# Reading the interface of a KaiB minibinder

Target, the circadian clock protein KaiB: MKQQDLNSEKKPKEKQKKSDKDKWILRLYVAGQTPKAVTAFDNLTKICEDQLKGKYAIEVIDLMKNPQLGAADQIFALPTLVRKLPVPVRKIIGDLSNTERVLIGLDLRPAE

Starting binder, a 66-residue minibinder: QIDIDYYVAGDGVDLEENRRFYAANRGRFPVSRLPIVVRVHAEDPETARRIRAAILEIIELIRAAQ

The predicted pose of the binder on its target:
Amino acid sequence: MKQQDLNSEKKPKEKQKKSDKDKWILRLYVAGQTPKAVTAFDNLTKICEDQLKGKYAIEVIDLMKNPQLGAADQIFALPTLVRKLPVPVRKIIGDLSNTERVLIGLDLRPAE
Amino acid sequence: QIDIDYYVAGDGVDLEENRRFYAANRGRFPVSRLPIVVRVHAEDPETARRIRAAILEIIELIRAAQ
């Protein structure tokens, strides 16, 4: 068995989870757990599974519970999706039902 | 200066409901003291103008409560 064992490479120390690199960080700001919020989340999830499978995280933030949480991202309309990473930051308003406009807003499709 | 760009995708923004939410909570929103420039990108330019105006009004409401 002339198999050189590469099992000796035990230097994976800097990155415990490879999902942190190049991962899209998305925040969905809502005012309550309403049908609008559910629709926006469902639409966002479908887009991310189609375009960013395995490379994204979505955090849902309810400003009806904690209005102060919107200050960091300057949220003045709801619902609003924010892409925090990659830079630059992008903000998309609405229930995200127009897939093409979401893709344009996220820089996943060129604007006309 | 703070530049904020919003992209409109779909429906689901009730501007009057939105305004009431921010007005009722305006004392709980920290707001930047820097000038804020808002741009709204939408398929329909009239929609962009209405949303931009509503956002600017909300910013003014919050600042007046500070």

The binder's first strand pairs with the target strand running from Lys91 to Ile93. Its two helices and nearby loop residues meet the target loop around Phe76 and the adjoining surface at Leu63, Met64 and Pro67. All structures and binding effects here are computed predictions, not laboratory measurements.

Each variant makes one substitution in the working design, the best binder so far, and is compared with it.

## 1. Position 8

Q: Binder Val8, in the first strand, grazes target Ile93 and Arg101. Is the interaction likely to be reinforced by isoleucine in place of Val8?

A: No, it is likely left as is. Isoleucine packs against target Ile93, but one extra carbon apparently adds too little to matter. Valine stays.

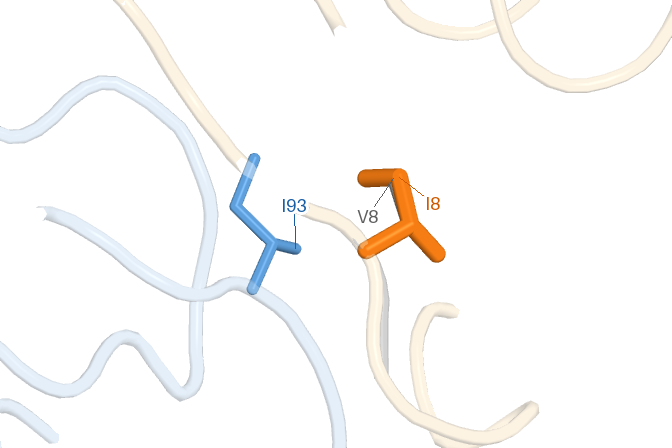
Isoleucine in place of Val8 beside target Ile93, with the old side chain gray, the new one orange and target residues blue. Here and below, any dashes link polar atoms that lie close in one sampled model; the text counts only contacts that most of the models share.

## 2. Position 11

Q: Binder Asp11, in a loop, lies at the fringe of target Asp95 and Ser97. Does the variant with histidine in place of Asp11 lose affinity?

A: No, predicted affinity is preserved. Histidine only brushes those residues and target Gly94, so removing a negative charge here seems unimportant. Aspartate stays.

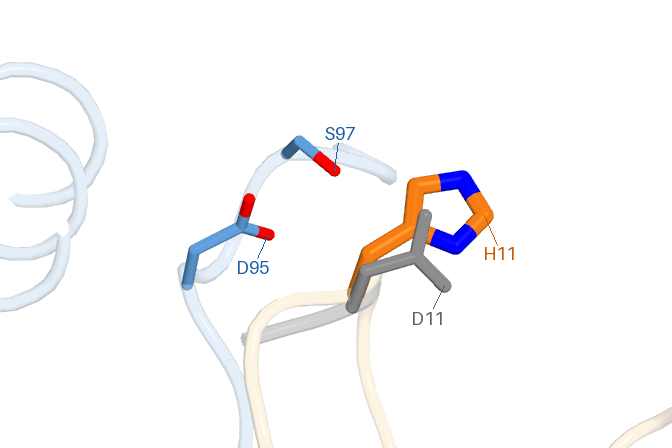
Histidine in place of Asp11, with target Asp95 and Ser97.

## 3. Position 21

Q: Binder Phe21, in the first helix, rests on target Leu63, Met64 and Leu78. Describe how the variant with lysine in place of Phe21 binds.

A: It is predicted to bind far more weakly than the working design, and no reliable bound arrangement emerges. A charged, flexible chain probably cannot replace a ring on this hydrophobic patch. Phenylalanine stays.

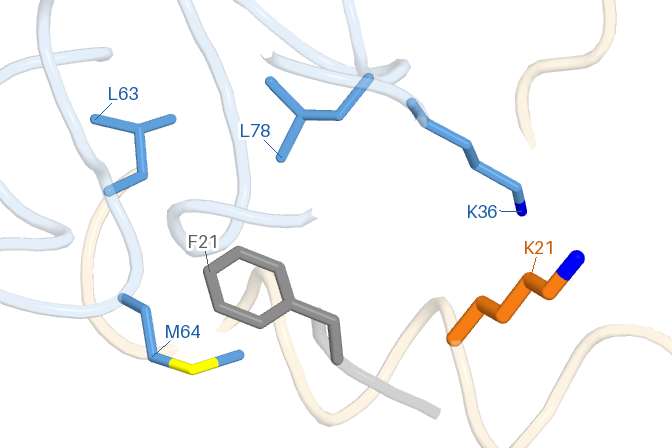
Lysine in place of Phe21, overlaid on the working design's pose, with target Lys36, Leu63, Met64 and Leu78.

## 4. Position 29

Q: Binder Phe29, in the loop after the first helix, packs against target Pro67. Does tyrosine in place of Phe29 leave affinity intact?

A: No, predicted affinity actually increases. Tyrosine packs against target Pro67, Gly70, Ala71 and Phe76 and hydrogen-bonds to the backbone of Gly70, Ala71 and Ile75. Its hydroxyl probably anchors the ring by satisfying exposed backbone groups. Tyr29 joins the working design.

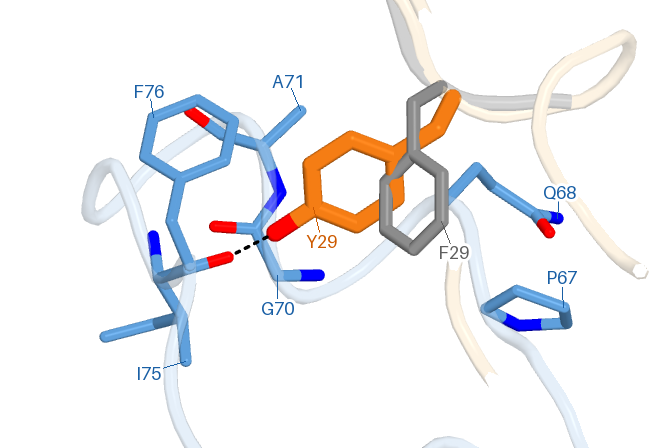
Tyrosine in place of Phe29, with target Pro67, Gly70, Ala71, Ile75 and Phe76.

## 5. Position 7

Q: Binder Tyr7, in the first strand, packs against target Arg90 and Gly105 and pairs through its backbone with Lys91 and Ile93. How is binding affected by leucine in place of Tyr7?

A: It isn't, really, in the prediction. Leucine packs against target Ile92 and Arg101 instead, and the strand pairing survives, which suggests that the backbone matters more than the ring. Tyrosine stays.

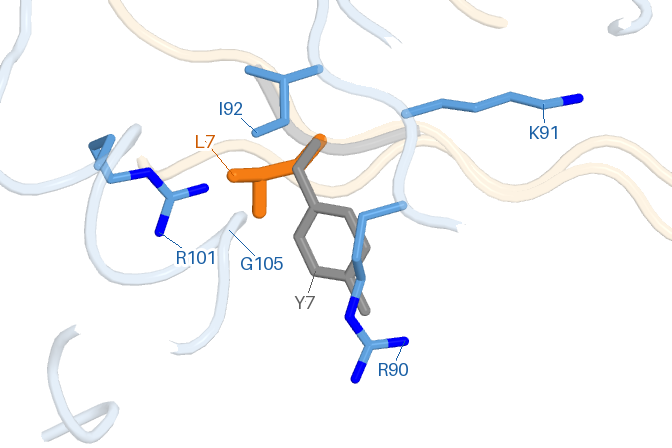
Leucine in place of Tyr7, with target Arg90, Lys91, Ile92, Arg101 and Gly105.

## 6. Position 34

Q: Binder Leu34, in a loop, has no lasting contact with the target. Is the interaction likely to be reinforced by glutamate in place of Leu34?

A: No, it is likely left as is. Glutamate finds no steady partner either, presumably because the position lies outside the interface. Leucine stays.

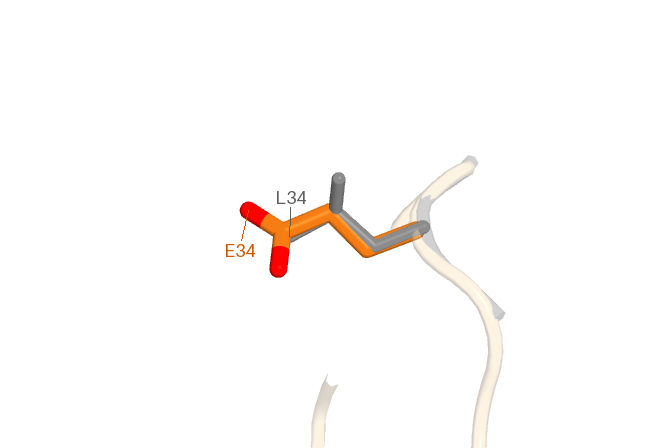
Glutamate in place of Leu34, with no target residue near enough to draw.

## 7. Position 9

Q: Binder Ala9, in the first strand, packs against target Arg101 and Val102 and forms backbone hydrogen bonds with Ile93 and Leu96. Does the variant with valine in place of Ala9 lose affinity?

A: Yes, affinity is predicted to fall. Valine adds packing against target Ile92, but the bond to Leu96 disappears, as does one from binder Asp11 to target Asp95. Branching right beside the backbone may fit poorly, though the contacts do not establish this. Alanine stays.

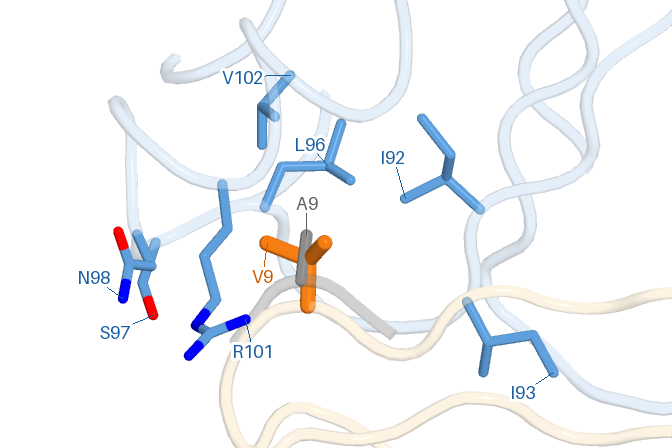
Valine in place of Ala9, with target Ile92, Ile93, Leu96, Arg101 and Val102.

## 8. Position 59

Q: Binder Ile59, in the second helix, packs against target Phe76. Describe how the variant with alanine in place of Ile59 binds.

A: It is predicted to bind far more weakly than the working design. Alanine still touches target Phe76, but binder Tyr22 and Tyr29 lose hydrogen bonds to target Ala77 and Ala71, respectively. A lone methyl probably leaves the pocket around Phe76 underfilled. Isoleucine stays.

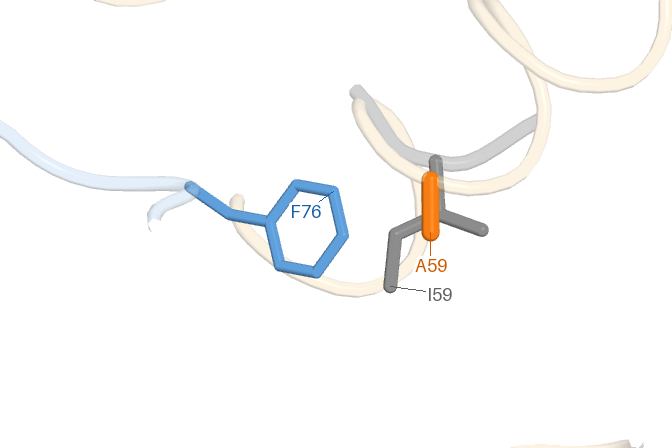
Alanine in place of Ile59, with target Phe76.

## 9. Position 25

Q: Binder Asn25, in the first helix, lies against target Pro67. Does valine in place of Asn25 leave affinity intact?

A: No, predicted affinity drops sharply, and the variant cannot be placed on the target with confidence. The contact with Pro67 hardly explains so large an effect. Valine, which is poorly suited to helices, may disturb the binder's local shape. Asparagine stays.

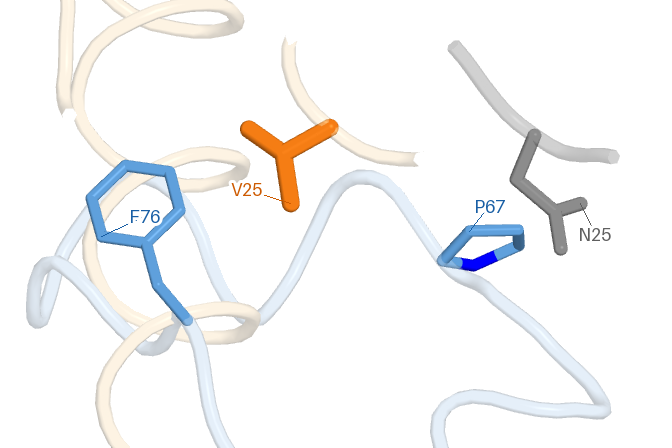
Valine in place of Asn25, overlaid on the working design's pose, with target Pro67 and Phe76.

## 10. Position 17

Q: Binder Glu17, in the first helix, forms a salt bridge with target Lys36. How is binding affected by leucine in place of Glu17?

A: Hardly at all, by prediction. The salt bridge goes, and leucine merely skims target Thr34. Such charge pairs often contribute little when water competes for them, which may be the case here. Glutamate stays.

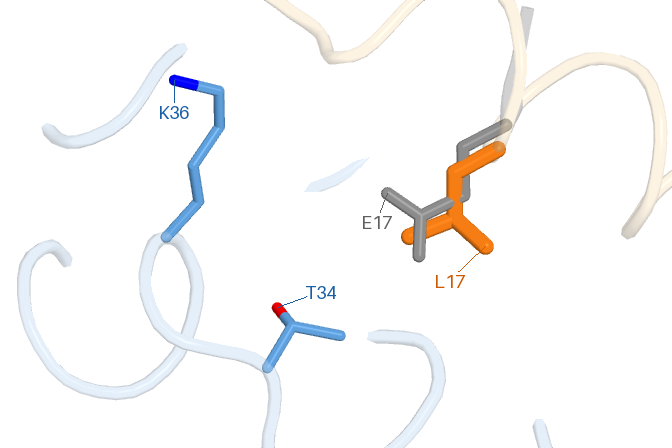
Leucine in place of Glu17, with target Thr34 and Lys36.

## 11. Position 29

Q: Binder Tyr29 packs against target Pro67, Gly70, Ala71 and Phe76 and hydrogen-bonds to the nearby target backbone. Is the interaction likely to be reinforced by tryptophan in place of Tyr29?

A: No, it is likely undermined. Tryptophan touches only target Pro67 and Ala71 and makes none of those hydrogen bonds. The larger ring system apparently cannot reproduce tyrosine's fit or its hydroxyl. Tyrosine stays.

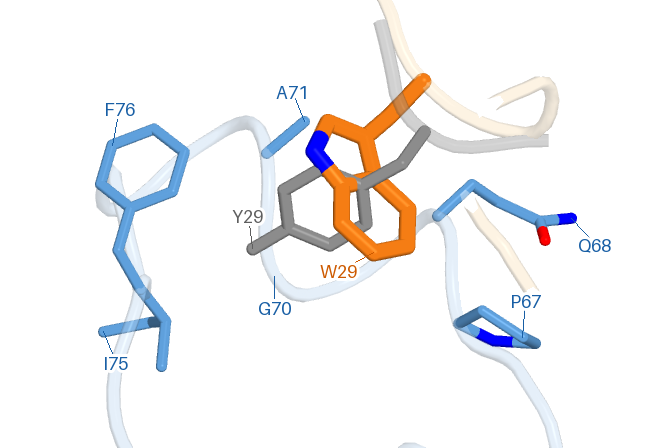
Tryptophan in place of Tyr29, with target Pro67, Gly70, Ala71, Ile75 and Phe76.

## 12. Position 59

Q: Binder Ile59 sits against the ring of target Phe76. Does the variant with glutamate in place of Ile59 lose affinity?

A: Yes, a loss is predicted. Glutamate still reaches target Phe76, but binder Ile4 and Val31 lose contact with it. Together with the alanine result, this suggests that the pocket needs a side chain that is both bulky and nonpolar. Isoleucine stays.

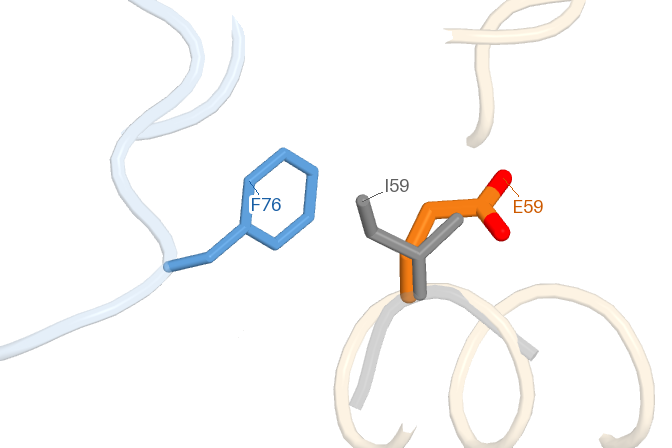
Glutamate in place of Ile59, with target Phe76.

## 13. Position 13

Q: Binder Val13, in the loop before the first helix, packs against target Ile93. Describe how the variant with tyrosine in place of Val13 binds.

A: It is predicted to bind more tightly than the working design. Tyrosine spans target Ile93 and Ala77, probably covering nonpolar surface beyond valine's reach. Binder Gly12 also gains a backbone hydrogen bond to target Lys36, and binder Phe21 now touches target Pro67. Tyr13 joins the working design.

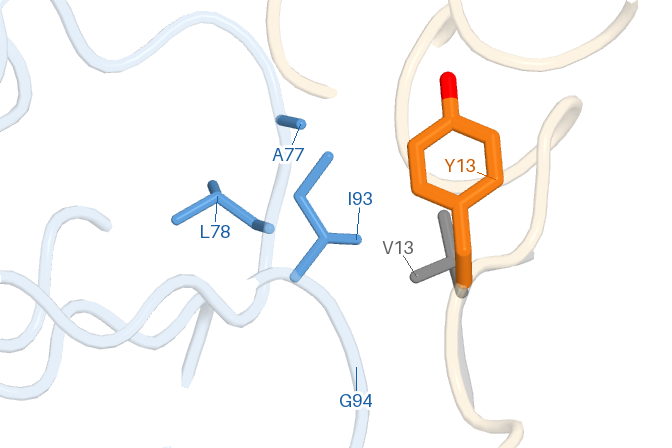
Tyrosine in place of Val13, with target Ala77, Leu78, Ile93 and Gly94.

## 14. Position 9

Q: Binder Ala9 touches target Arg101 and Val102 and pairs through its backbone with Ile93 and Leu96. Does glutamine in place of Ala9 leave affinity intact?

A: Yes, predicted affinity is intact. Glutamine packs more widely and hydrogen-bonds to target Asp95 and the backbone of Ser97 and Asn98. As with valine, the backbone bonds to target Leu96 and from binder Asp11 to target Asp95 go, so gains may offset losses. Alanine stays.

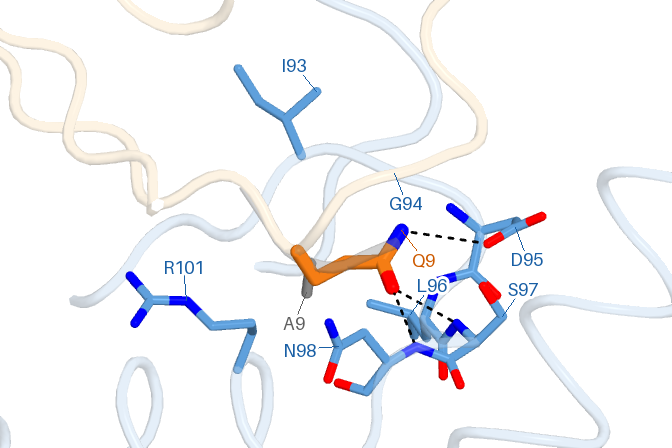
Glutamine in place of Ala9, with target Ile93, Asp95, Leu96, Ser97, Asn98 and Arg101.

## 15. Position 21

Q: Binder Phe21 now covers target Leu63, Met64, Pro67 and Leu78. How is binding affected by histidine in place of Phe21?

A: Negatively, according to the prediction. Histidine keeps only target Leu63 and Leu78, and binder Tyr29 loses its hold on target Gly70. As with lysine, polarity seems unwelcome on this patch, and the smaller ring covers less of it. Phenylalanine stays.

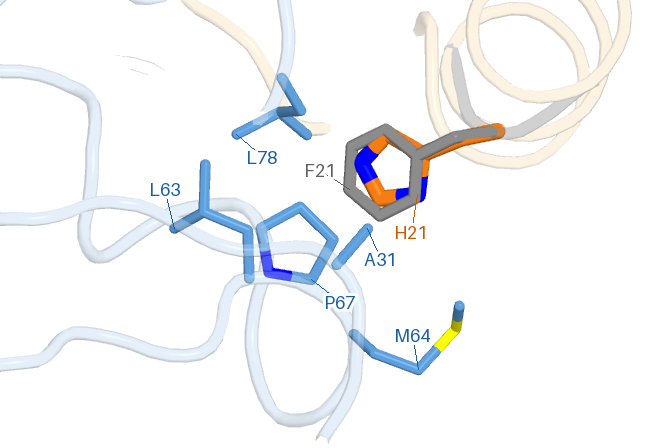
Histidine in place of Phe21, with target Leu63, Met64, Pro67 and Leu78.

## 16. Position 29

Q: Binder Tyr29 lies among target Pro67, Gly70, Ala71 and Phe76, hydrogen-bonded to the backbone of Gly70 and Ile75. Is the interaction likely to be reinforced by glutamate in place of Tyr29?

A: No, it is likely undermined. Only packing against target Ala71 remains. Glutamate has no ring and cannot normally donate a hydrogen bond, so it probably replaces neither of tyrosine's roles. Tyrosine stays.

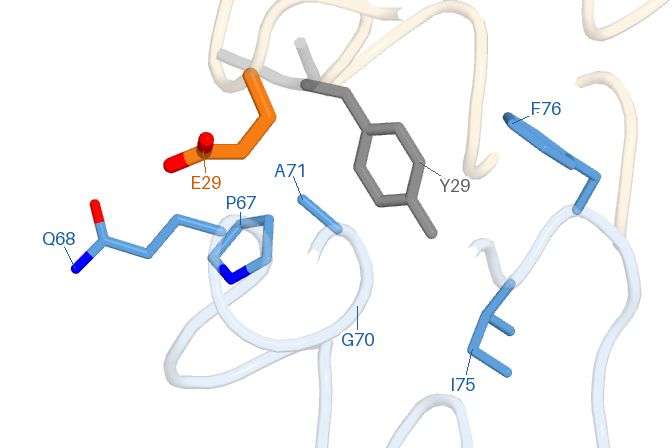
Glutamate in place of Tyr29, with target Pro67, Gly70, Ala71, Ile75 and Phe76.

## 17. Position 11

Q: Binder Asp11 now hydrogen-bonds through its backbone to target Asp95. Does the variant with glutamate in place of Asp11 lose affinity?

A: No, affinity is expected to hold. Glutamate keeps that bonding and adds a backbone hydrogen bond to target Ser97. Since these contacts use the binder's main chain, the side chain seems to matter little, as histidine also suggested. Aspartate stays.

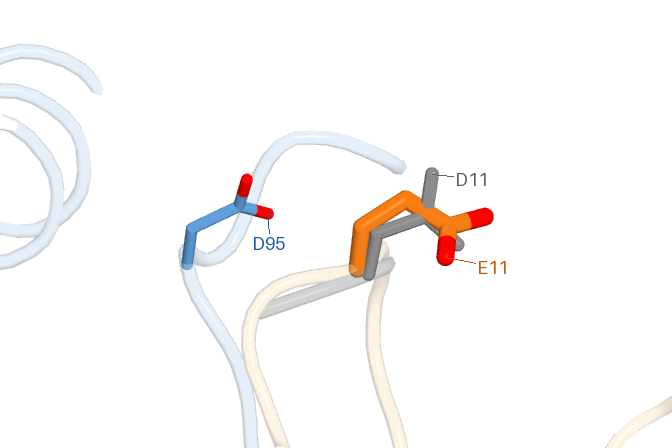
Glutamate in place of Asp11, with target Asp95.

## 18. Position 9

Q: Binder Ala9 tucks against target Arg101 and Val102, with backbone bonds to Ile93 and Leu96. Describe how the variant with phenylalanine in place of Ala9 binds.

A: It is predicted to bind about as well as the working design. The ring adds packing against target Ile92 and Gly105 while those backbone bonds vanish, and binder Asp14 and Glu43 gain salt bridges to target Lys36 and Arg101, respectively. These changes may cancel out. With glutamine and phenylalanine both tolerated, size alone cannot explain valine's result. Alanine stays.

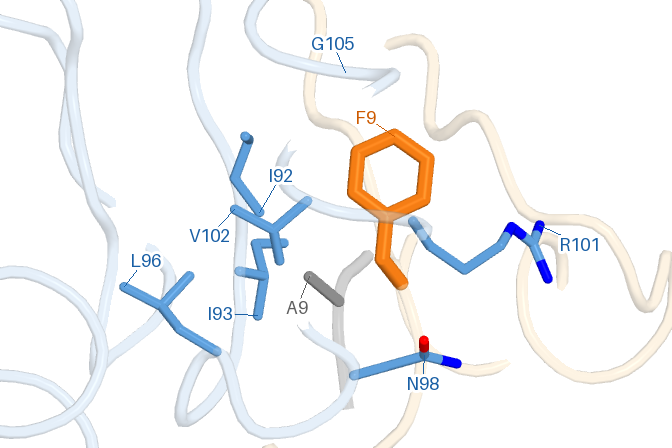
Phenylalanine in place of Ala9, with target Ile92, Ile93, Leu96, Arg101, Val102 and Gly105.

## The final design

The best design overall carries tyrosine in place of both Phe29 and Val13. It is predicted to bind far better than the starting binder, with a confidently modelled interface.

Final binder: QIDIDYYVAGDGYDLEENRRFYAANRGRYPVSRLPIVVRVHAEDPETARRIRAAILEIIELIRAAQ

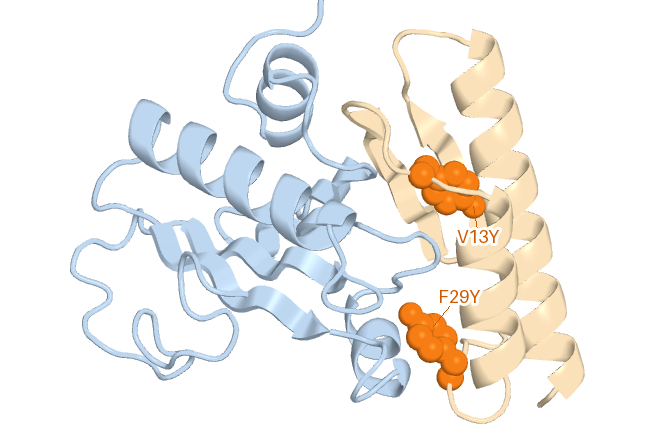
The whole final complex, with the target pale blue, the binder pale orange and the substituted side chains as orange spheres.

## What KaiB wants from a binder

The predictions favor hydrophobic cover around the target's Phe76 loop. Binder position 59 needs a bulky nonpolar side chain such as isoleucine against Phe76, and position 21 a nonpolar ring such as phenylalanine over target Leu63, Met64 and Leu78. Binder Ile4, Tyr6, Tyr22, Ile55, Ile58 and Ile62 also contact target Phe76, though none is tested here.

Tyrosine is favored at binder position 29, where it combines packing with hydrogen bonds to the target backbone, and at position 13, where it bridges target Ala77 and Ile93. Asparagine is worth keeping at binder position 25, although the reason is uncertain.

The binder's first strand pairs with target Lys91 and Ile93 through its backbone. Positions 7 and 8 tolerate the substitutions tried, as do 11, 17 and 34, and extra contacts alone do not guarantee tighter predicted binding. The predictions argue against charge at binder positions 21, 29 and 59, histidine at 21, tryptophan at 29, alanine at 59, and valine at 9 or 25.